The target, a TIGR02444 family protein from Marinagarivorans algicola: MKLWPFCERFYSRKPVEALCLQLQDNHNIYVGLVIWLCWHAAYGRFLNEATFAIAKREFLGADHGMIEQLRSVRKILKSSALADGAAIKSHILAAEILLEKAILERLESYIQLQELTPDSAAFGLLDYLRQHQVPEADRSAQFLYANALACITQ

The starting binder, a nanobody of 120 residues: QVQLQESGGGLVQAGGSLRLSCAASGSFSRGNVMGWYRQAPGKQRELLASIIFGRITIYADSVKDRFTISRDNAKNTVYLQINSLKPEDTAVYYCNSIQFLGDGEEEEYWGQGTQVTVSS

Computed backbone of the complex, before any changes:
């Protein structure tokens, strides 16, 4: 399964979405990187820290900044008296989703998987969560990985 | 509905190795996550290693290079190989199982623990 179809299945699970938003809002975690780490792990692919650092840099590039700007516009529209404000908000949300898709697909194509390492040198979801001092990161990693595996067996 | 039985603990000299076993019985769901934790006196219980559906492994940074989790599906047994043991590895080691039920609920089961004591 390619990354975007996996993202759609994985993130459609309400408990997964809820945890990802909590991590994003409270611990400065980028949900796209969580999904990408889960996707690789579910397919038995191991990353090293250097590969993750490249992926994080590519994900946090200028295109991610555009998503943040679109979200800001959507927030302004919530309180706006503009005619068709709900329709405009819906189109902005659709544009955000398309941009998220494009970023993830570019991330999928730019990362060299041939540098993957055995488990003992691996960098995974737990490592990322702990870098951001997420409380109970072990339980969150267990939960997200279990849901990731469920997505590829359905 | 899951019952866990640890074995393989004991007294070992520093630099030695042990293999801990956790025999699991009862019903397993597709959300089955097996893990090894430890708790030293006066410290919080910490995750050492976890194996999810026998496919994804997680390790704590403190043990990544010395500990290995594995599963024997035929025996419904999860193992923790603990190598290059140090006195600070002295703790009660617990097997854990988590079943994530898909609606956001979870069921968690613990073994009774097995003592590992590392002498200098």
């Amino acid at each position: 399964m390619k990354l975007w179809p996996f993202c759609e299945r994985f993130y459609s699970r309400k408990p997964v979405e809820a945890l990802c938003l909590q991590l994003q809002d409270n611990h400065n975690i980028y949900v796209g990187l969580v999904i990408w780490l889960c996707w690789h792990a579910a397919y038995g692919r191991f990353l090293n820290e250097a590969t993750f650092a490249i992926a994080k840099r590519e994900f946090l590039g200028a295109d991610h900044g555009m998503i943040e700007q679109l979200r800001s516009v959507r927030k302004i529209l919530k309180s706006s008296a503009l005619a068709d404000g709900a329709a405009i908000k819906s189109h902005i949300l659709a544009a955000e989703i398309l941009l998220e898709k494009a970023i993830l697909e570019r991330l999928e194509s730019y990362i060299q998987l041939q540098e993957l390492t055995p488990d003992s040198a691996a960098f995974g979801l737990l490592d990322y969560l702990r870098q951001h001092q997420v409380p109970e990161a072990d339980r969150s990693a267990q939960f997200l990985y279990a849901n990731a595996l469920a997505c590829i067996t359905q | 509905q899951v019952q866990l039985q640890e074995s393989g603990g004991g007294l070992v000299q520093a630099g030695g190795s042990l293999r801990l076993s956790c025999a699991a019985s009862g019903s397993f769901s597709r959300g089955n996550v097996m893990g090894w934790y430890r708790q030293a006196p006066g410290k919080q219980r910490e995750l050492l290693a976890s194996i999810i559906f026998g496919r994804i492994t997680i390790y704590a940074d403190s043990v990544k290079d010395r500990f290995t989790i594995s599963r024997d599906n035929a025996k419904n047994t999860v193992y923790l190989q603990i190598n290059s043991l140090k006195p600070e590895d002295t703790a009660v080691y617990y097997c854990n199982s988590i079943q994530f039920l898909g609606d956001g609920e979870e069921e968690e089961y613990w073994g009774q623990g097995t003592q590992v004591t590392v002498s200098s």

The site is mostly helical and centres on the target's stretch from D138 to L149, with A41, A42 and the region from D119 to D127 alongside. The nanobody's CDR2 covers a largely nonpolar patch around target Y145 and L149, while CDR3 lies by target R139 and F143. Numbering is sequential along each chain, not by an antibody scheme.

All structures here are predicted, and the effect of each swap is inferred from a computed interface score, not measured. Swaps are always in the binder. Each variant is built on and compared with the reference, the best design so far.

Q: What does E108G do to the starting design?

A: It scores far below it. E108, in CDR3, forms a salt bridge with target R139, and with glycine the model finds no reliable placement for the binder. Glycine removes the whole side chain and loosens the backbone, so the lost charge need not be the cause.

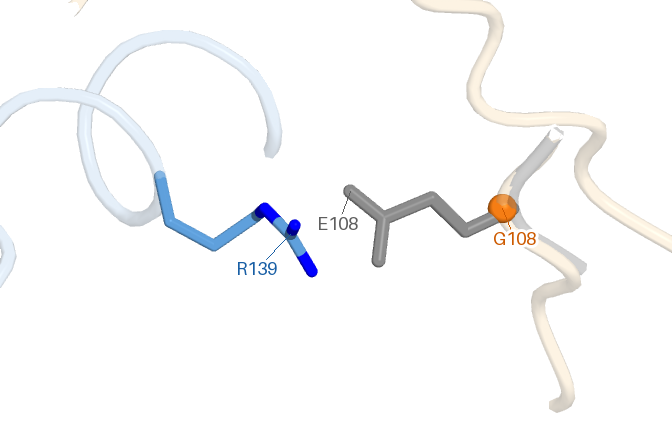
E108G, laid onto the reference pose, beside target R139; in these close-ups the old side chain is gray, the new one orange and target residues blue. Each close-up shows one of several predicted models, with close polar atoms joined by dashes; a bond that most other predictions lack is treated as absent in the text.

Q: How does F53K, in CDR2, fare?

A: It is predicted to strengthen binding and becomes the reference. Lysine rests against target L149 as phenylalanine does, presumably using its hydrocarbon stem. Binder S50 loses its close packing with target Q142 but keeps the hydrogen bond. These contacts do not explain the gain.

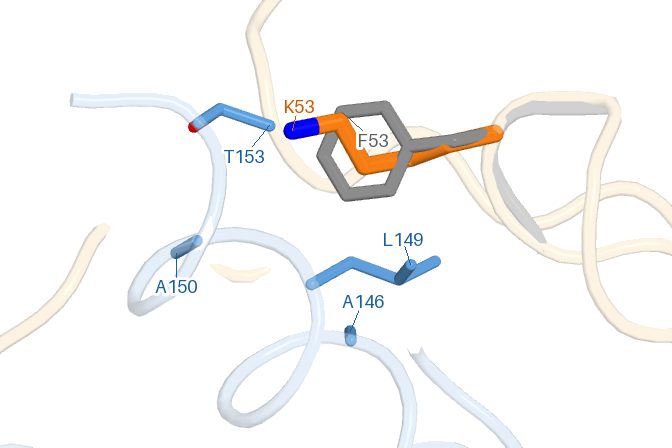
F53K near target A146, L149, A150 and T153.

Q: What comes of K53M/E106D?

A: The modelled interface improves, and both swaps are carried forward. Methionine contacts target A146 as well as L149, a nonpolar surface that should suit a flexible, uncharged chain. In CDR3, the shorter D106 preserves the salt bridge to target R139, and binder S50 settles against target Q142 again. This comparison alone cannot divide the credit.

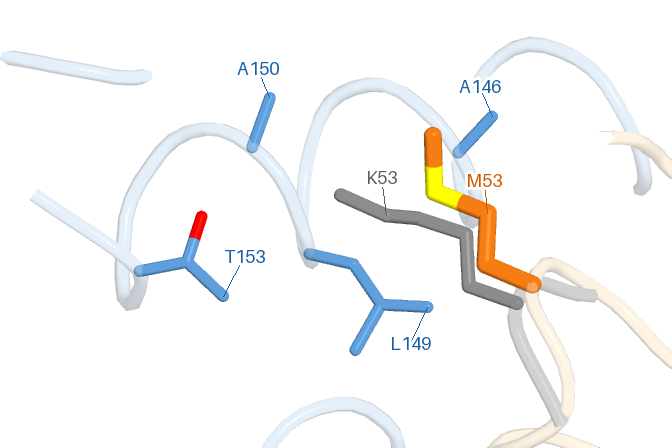
K53M near target A146, L149, A150 and T153.

Q: What if M53K restores the lysine while D106 stays?

A: The variant is greatly inferior by the score. It has no dependable pose, whereas M53 lies on target A146 and L149. With D106 present, methionine is clearly preferred, plausibly because it puts no charge on that surface. Yet lysine does well alongside E106, so its effect depends on context in a way the contacts leave unexplained.

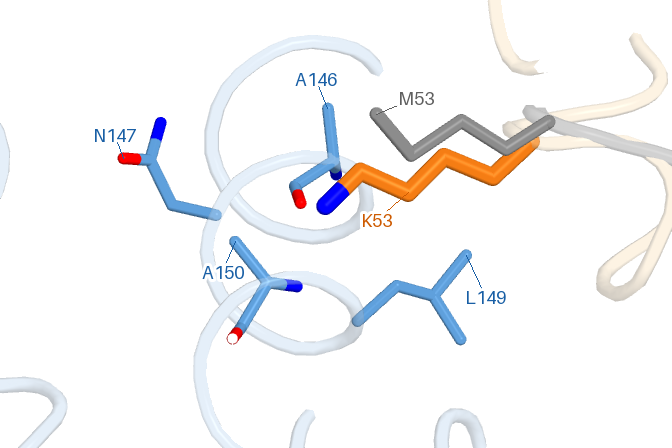
M53K, laid onto the reference pose, near target A146, N147, L149 and A150.

Q: And S50N, at the base of CDR2?

A: Predicted affinity is much lower. S50 sits against target Q142 and hydrogen-bonds to it, while the asparagine variant cannot be placed with confidence. Asparagine can also form hydrogen bonds, so its extra size or different geometry is the likely problem.

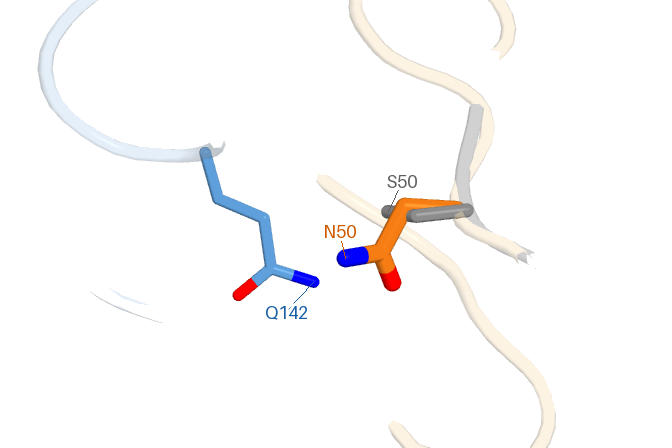
S50N, laid onto the reference pose, beside target Q142.

Q: What happens with I52E/I58Y/F100M/E108L?

A: The modelled interface deteriorates sharply, and the binder adopts a different pose. In CDR2, position 52 moves from target Y145 and A146 to A41 and Y145. Position 58 keeps target Y145 but trades L126, A141 and Q142 for A146 and L149. In CDR3, position 100 leaves target R139, Q142, F143 and A146 for M1, W39 and Y43, and L108 finds no stable partner. A charge on a nonpolar patch and altered side-chain shapes could all contribute, but no single swap can be blamed.

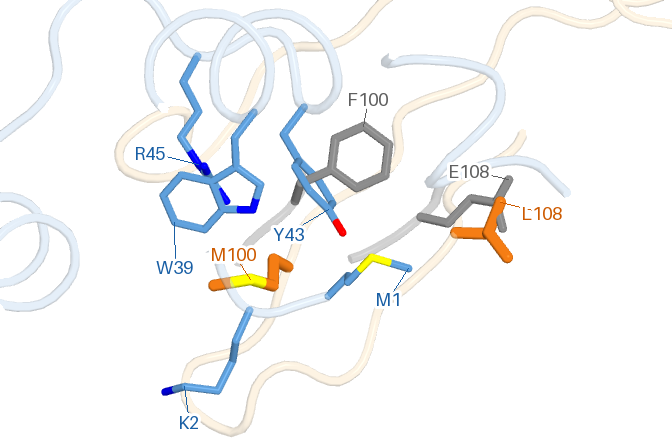
F100M and E108L, with the old binder laid onto the new pose, and target M1, K2, W39, Y43 and R45.

Q: What does F100V do on its own?

A: It is predicted to weaken binding greatly. The F100 ring lies among target R139, Q142, F143 and A146, and with valine the docking becomes uncertain. Valine is hydrophobic too, but probably lacks the reach and flat face needed to cover this surface.

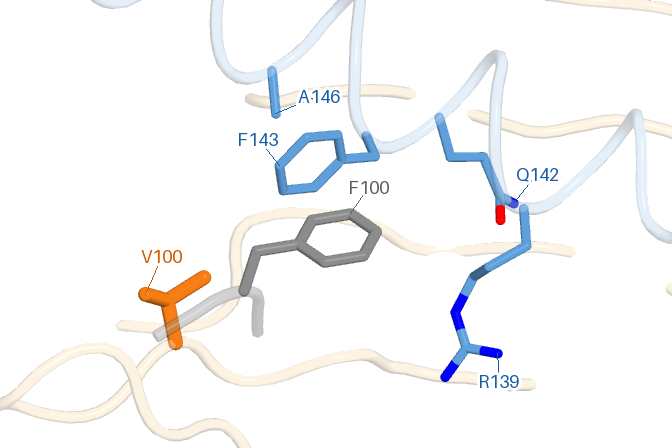
F100V, laid onto the reference pose, with target R139, Q142, F143 and A146.

Q: How does V33L, in CDR1, compare with the reference?

A: It scores far below, with no trustworthy pose. V33 touches target Q142, which binder S50, I58 and F100 also surround. Leucine adds just one carbon and branches farther out, which may be too much for this crowded spot.

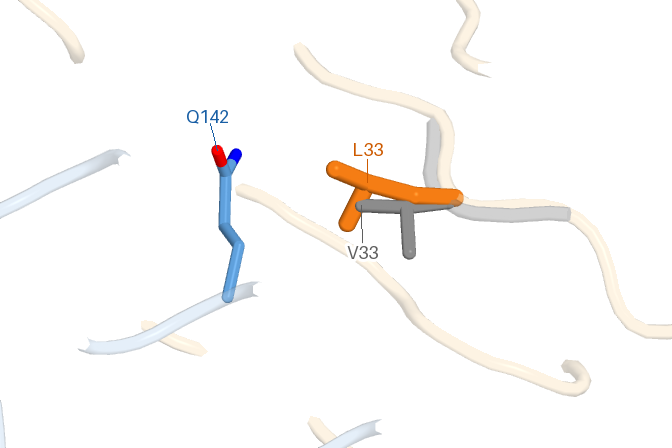
V33L, laid onto the reference pose, beside target Q142.

Q: Where does I52V/L101G/G104F/E108Q lead?

A: This variant is superior by the score and becomes the reference. V52 keeps isoleucine's contacts with target Y145 and A146. In CDR3, position 101 has no lasting target contact before or after, while F104 gains one with target P15, whose nonpolar ring is a natural partner for phenylalanine. Q108 gives up the salt bridge and only grazes target R139, so a charge at 108 is dispensable in this setting. The P15 contact may account for the gain, but no swap is tested alone.

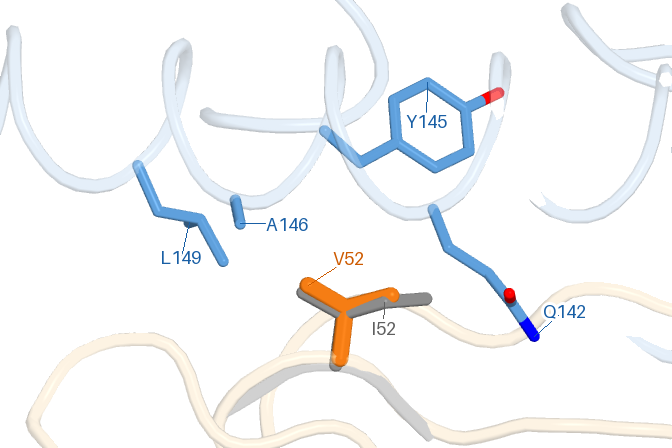
I52V with target Q142, Y145, A146 and L149.

Q: What is the effect of F100K/D106E?

A: Predicted affinity falls a long way, and no convincing pose remains. In the reference, F100 rests on target Q142 and F143, and D106 pairs with target R139. Glutamate makes that same bridge in earlier designs, so suspicion falls on the lysine, which removes the ring and puts a positive charge near R139. The pairing leaves this unproven.

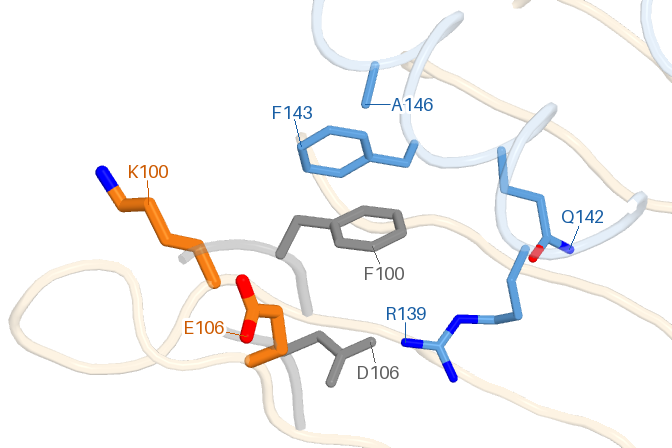
F100K and D106E, laid onto the reference pose, with target R139, Q142, F143 and A146.

Q: What about R55N, in CDR2?

A: It is far inferior by the score, and the binder's placement becomes unreliable. R55 lies against target L149, and in the starting design it also hydrogen-bonds to the backbone of target A42. It has no salt bridge to lose here, so asparagine may simply be too short to replace arginine's long stem.

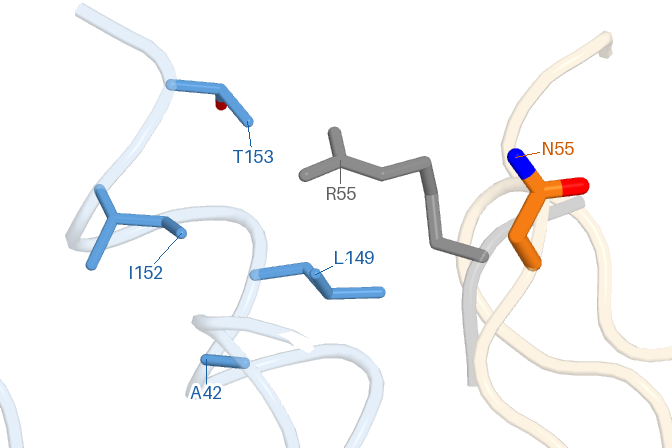
R55N, laid onto the reference pose, near target A42, L149, I152 and T153.

Q: How does I56F/D106Q turn out?

A: The model predicts much weaker binding and settles on no firm pose. I56, in CDR2, fits among target A41, A42, Y145 and L149, where a rigid ring may be too bulky. Glutamine at 106 removes the charge that pairs with target R139. Either swap, or both, could be responsible.

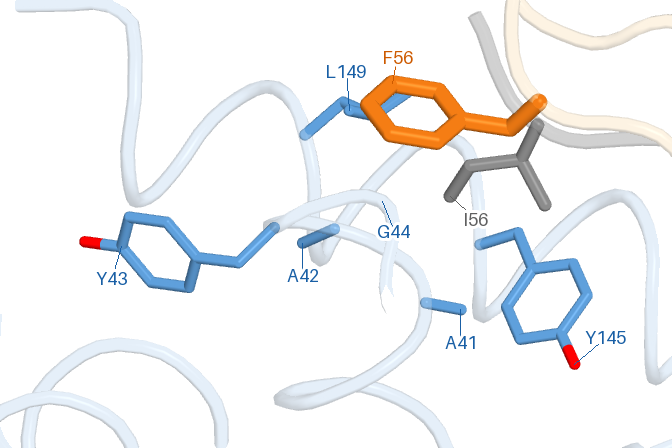
I56F, laid onto the reference pose, near target A41, A42, Y145 and L149.

Q: What follows from V52A?

A: The modelled interface deteriorates badly, leaving the pose in doubt. Valine, like isoleucine before it, covers target Y145 and A146. Alanine probably leaves a gap, which suggests that this position needs a branched nonpolar side chain of moderate size.

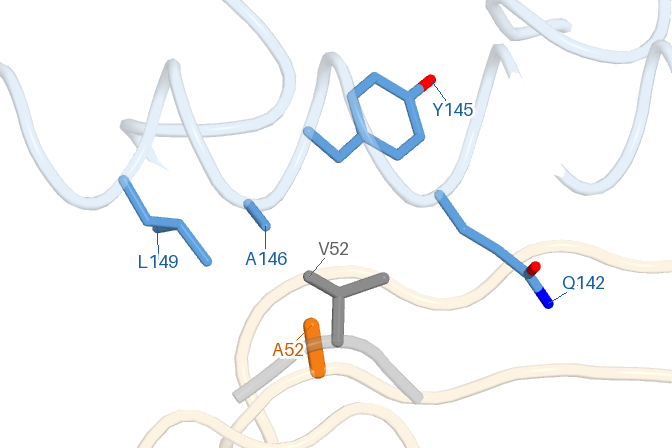
V52A, laid onto the reference pose, with target Q142, Y145, A146 and L149.

Q: And I56Y/Q108L?

A: The pair scores far below the reference and cannot be docked reliably. Tyrosine brings a large ring into the space I56 fills among target A41, A42, Y145 and L149. Q108 only brushes target R139, making position 56 the likelier cause. Still, leucine at 108 also appears in an earlier low-scoring variant and cannot be cleared.

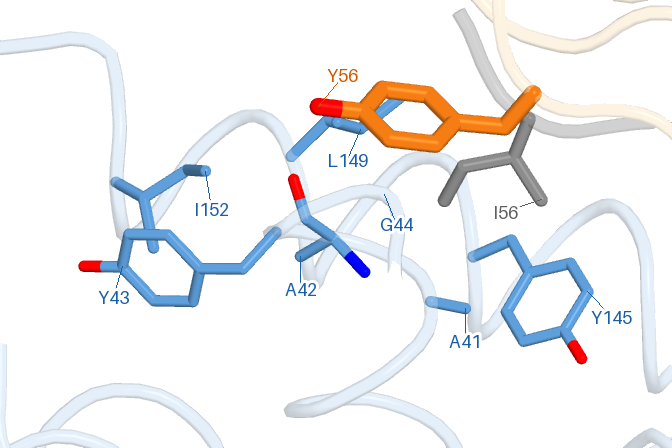
I56Y, laid onto the reference pose, near target A41, A42, Y145 and L149.

Q: What does M53F/R55K/I56F/I58P do to CDR2?

A: Predicted affinity is far lower, with no credible pose. In the reference, M53, R55 and I56 all meet target L149, and I58 spans target L126, A141, Q142 and Y145. Phenylalanine at 53 is accommodated in the starting design, and lysine at 55 keeps length and charge. The ring at 56 and the proline, which can distort a strand, are therefore stronger suspects, though neither is isolated.

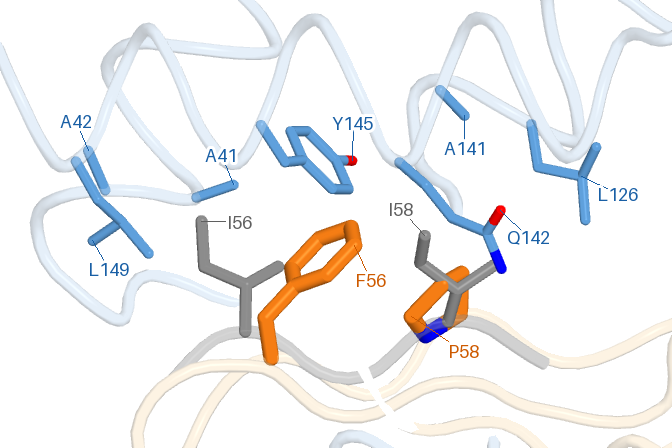
I56F and I58P, laid onto the reference pose, with target A41, A42, L126, A141, Q142, Y145 and L149.

Q: How does M53A/Y59L fare?

A: It is inferior by the score, though it keeps a pose. Where M53 covers target A146 and L149, alanine scarcely reaches L149. Y59, at the end of CDR2, rests on the target loop at D119 and S120, whereas leucine only skims S120. Binder F104 also loses target P15. The thinner contact at all these places is consistent with the decline, but their shares are unknown.

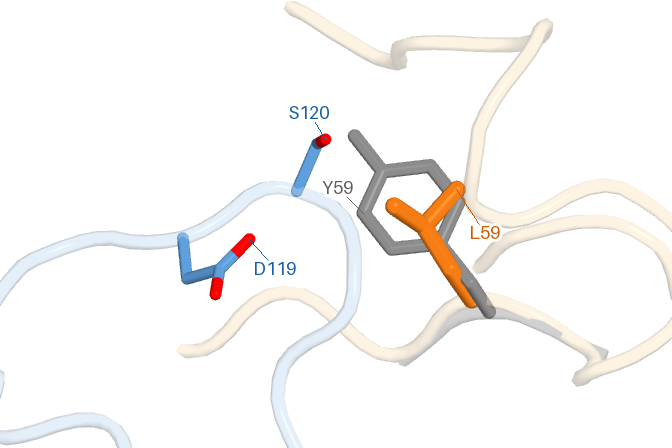
Y59L beside target D119 and S120.

Q: What happens with S50Y?

A: It is predicted to weaken binding severely, and the model cannot place the binder with any certainty. Tyrosine keeps a hydroxyl but holds it much farther out than the serine that hydrogen-bonds to target Q142. As with asparagine, the likely explanation is lack of room.

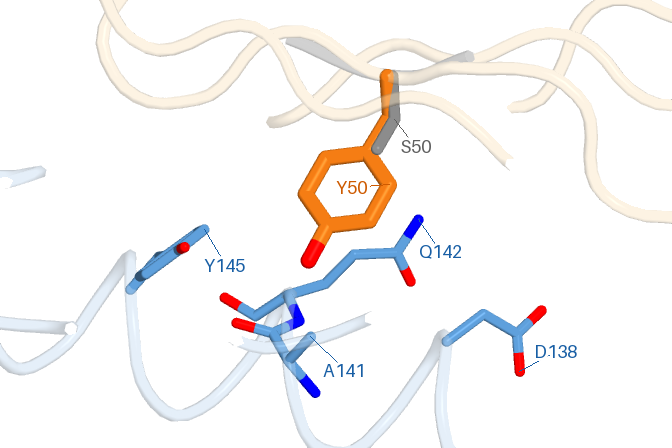
S50Y, laid onto the reference pose, near target D138, A141, Q142 and Y145.

The best design overall carries I52V/F53M/L101G/G104F/E106D/E108Q. It scores far above the start, and its interface is predicted with confidence.

Its sequence: QVQLQESGGGLVQAGGSLRLSCAASGSFSRGNVMGWYRQAPGKQRELLASIVMGRITIYADSVKDRFTISRDNAKNTVYLQINSLKPEDTAVYYCNSIQFGGDFEDEQYWGQGTQVTVSS

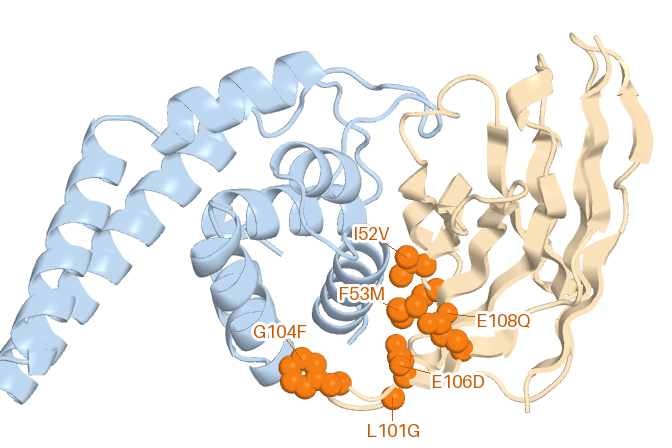
The whole final complex, with the target pale blue, the binder pale orange and side chains that differ from the start as orange spheres.

For this target, the predictions favor close-fitting nonpolar cover of Y145, A146 and L149. On the binder, that means valine or isoleucine at 52, methionine at 53, a long arginine at 55, and isoleucines at 56 and 58. Around target Q142, they favor compact V33, a small hydrogen-bonding S50, and the F100 ring, which also reaches target F143.

Toward the edges, the best-scoring design keeps an acidic residue at 106 for target R139, Y59 and T57 against the target's D119 loop, and K64 paired with target D127. It also sets F104 on target P15. The separate value of these contacts is untested.

The predictions argue against enlarging binder positions 33 or 50, shrinking 52, 55 or 100, placing glycine at 108, or combining K53 with D106. Aromatic rings at 56 and proline at 58 also look unfavorable, although they appear only alongside other swaps.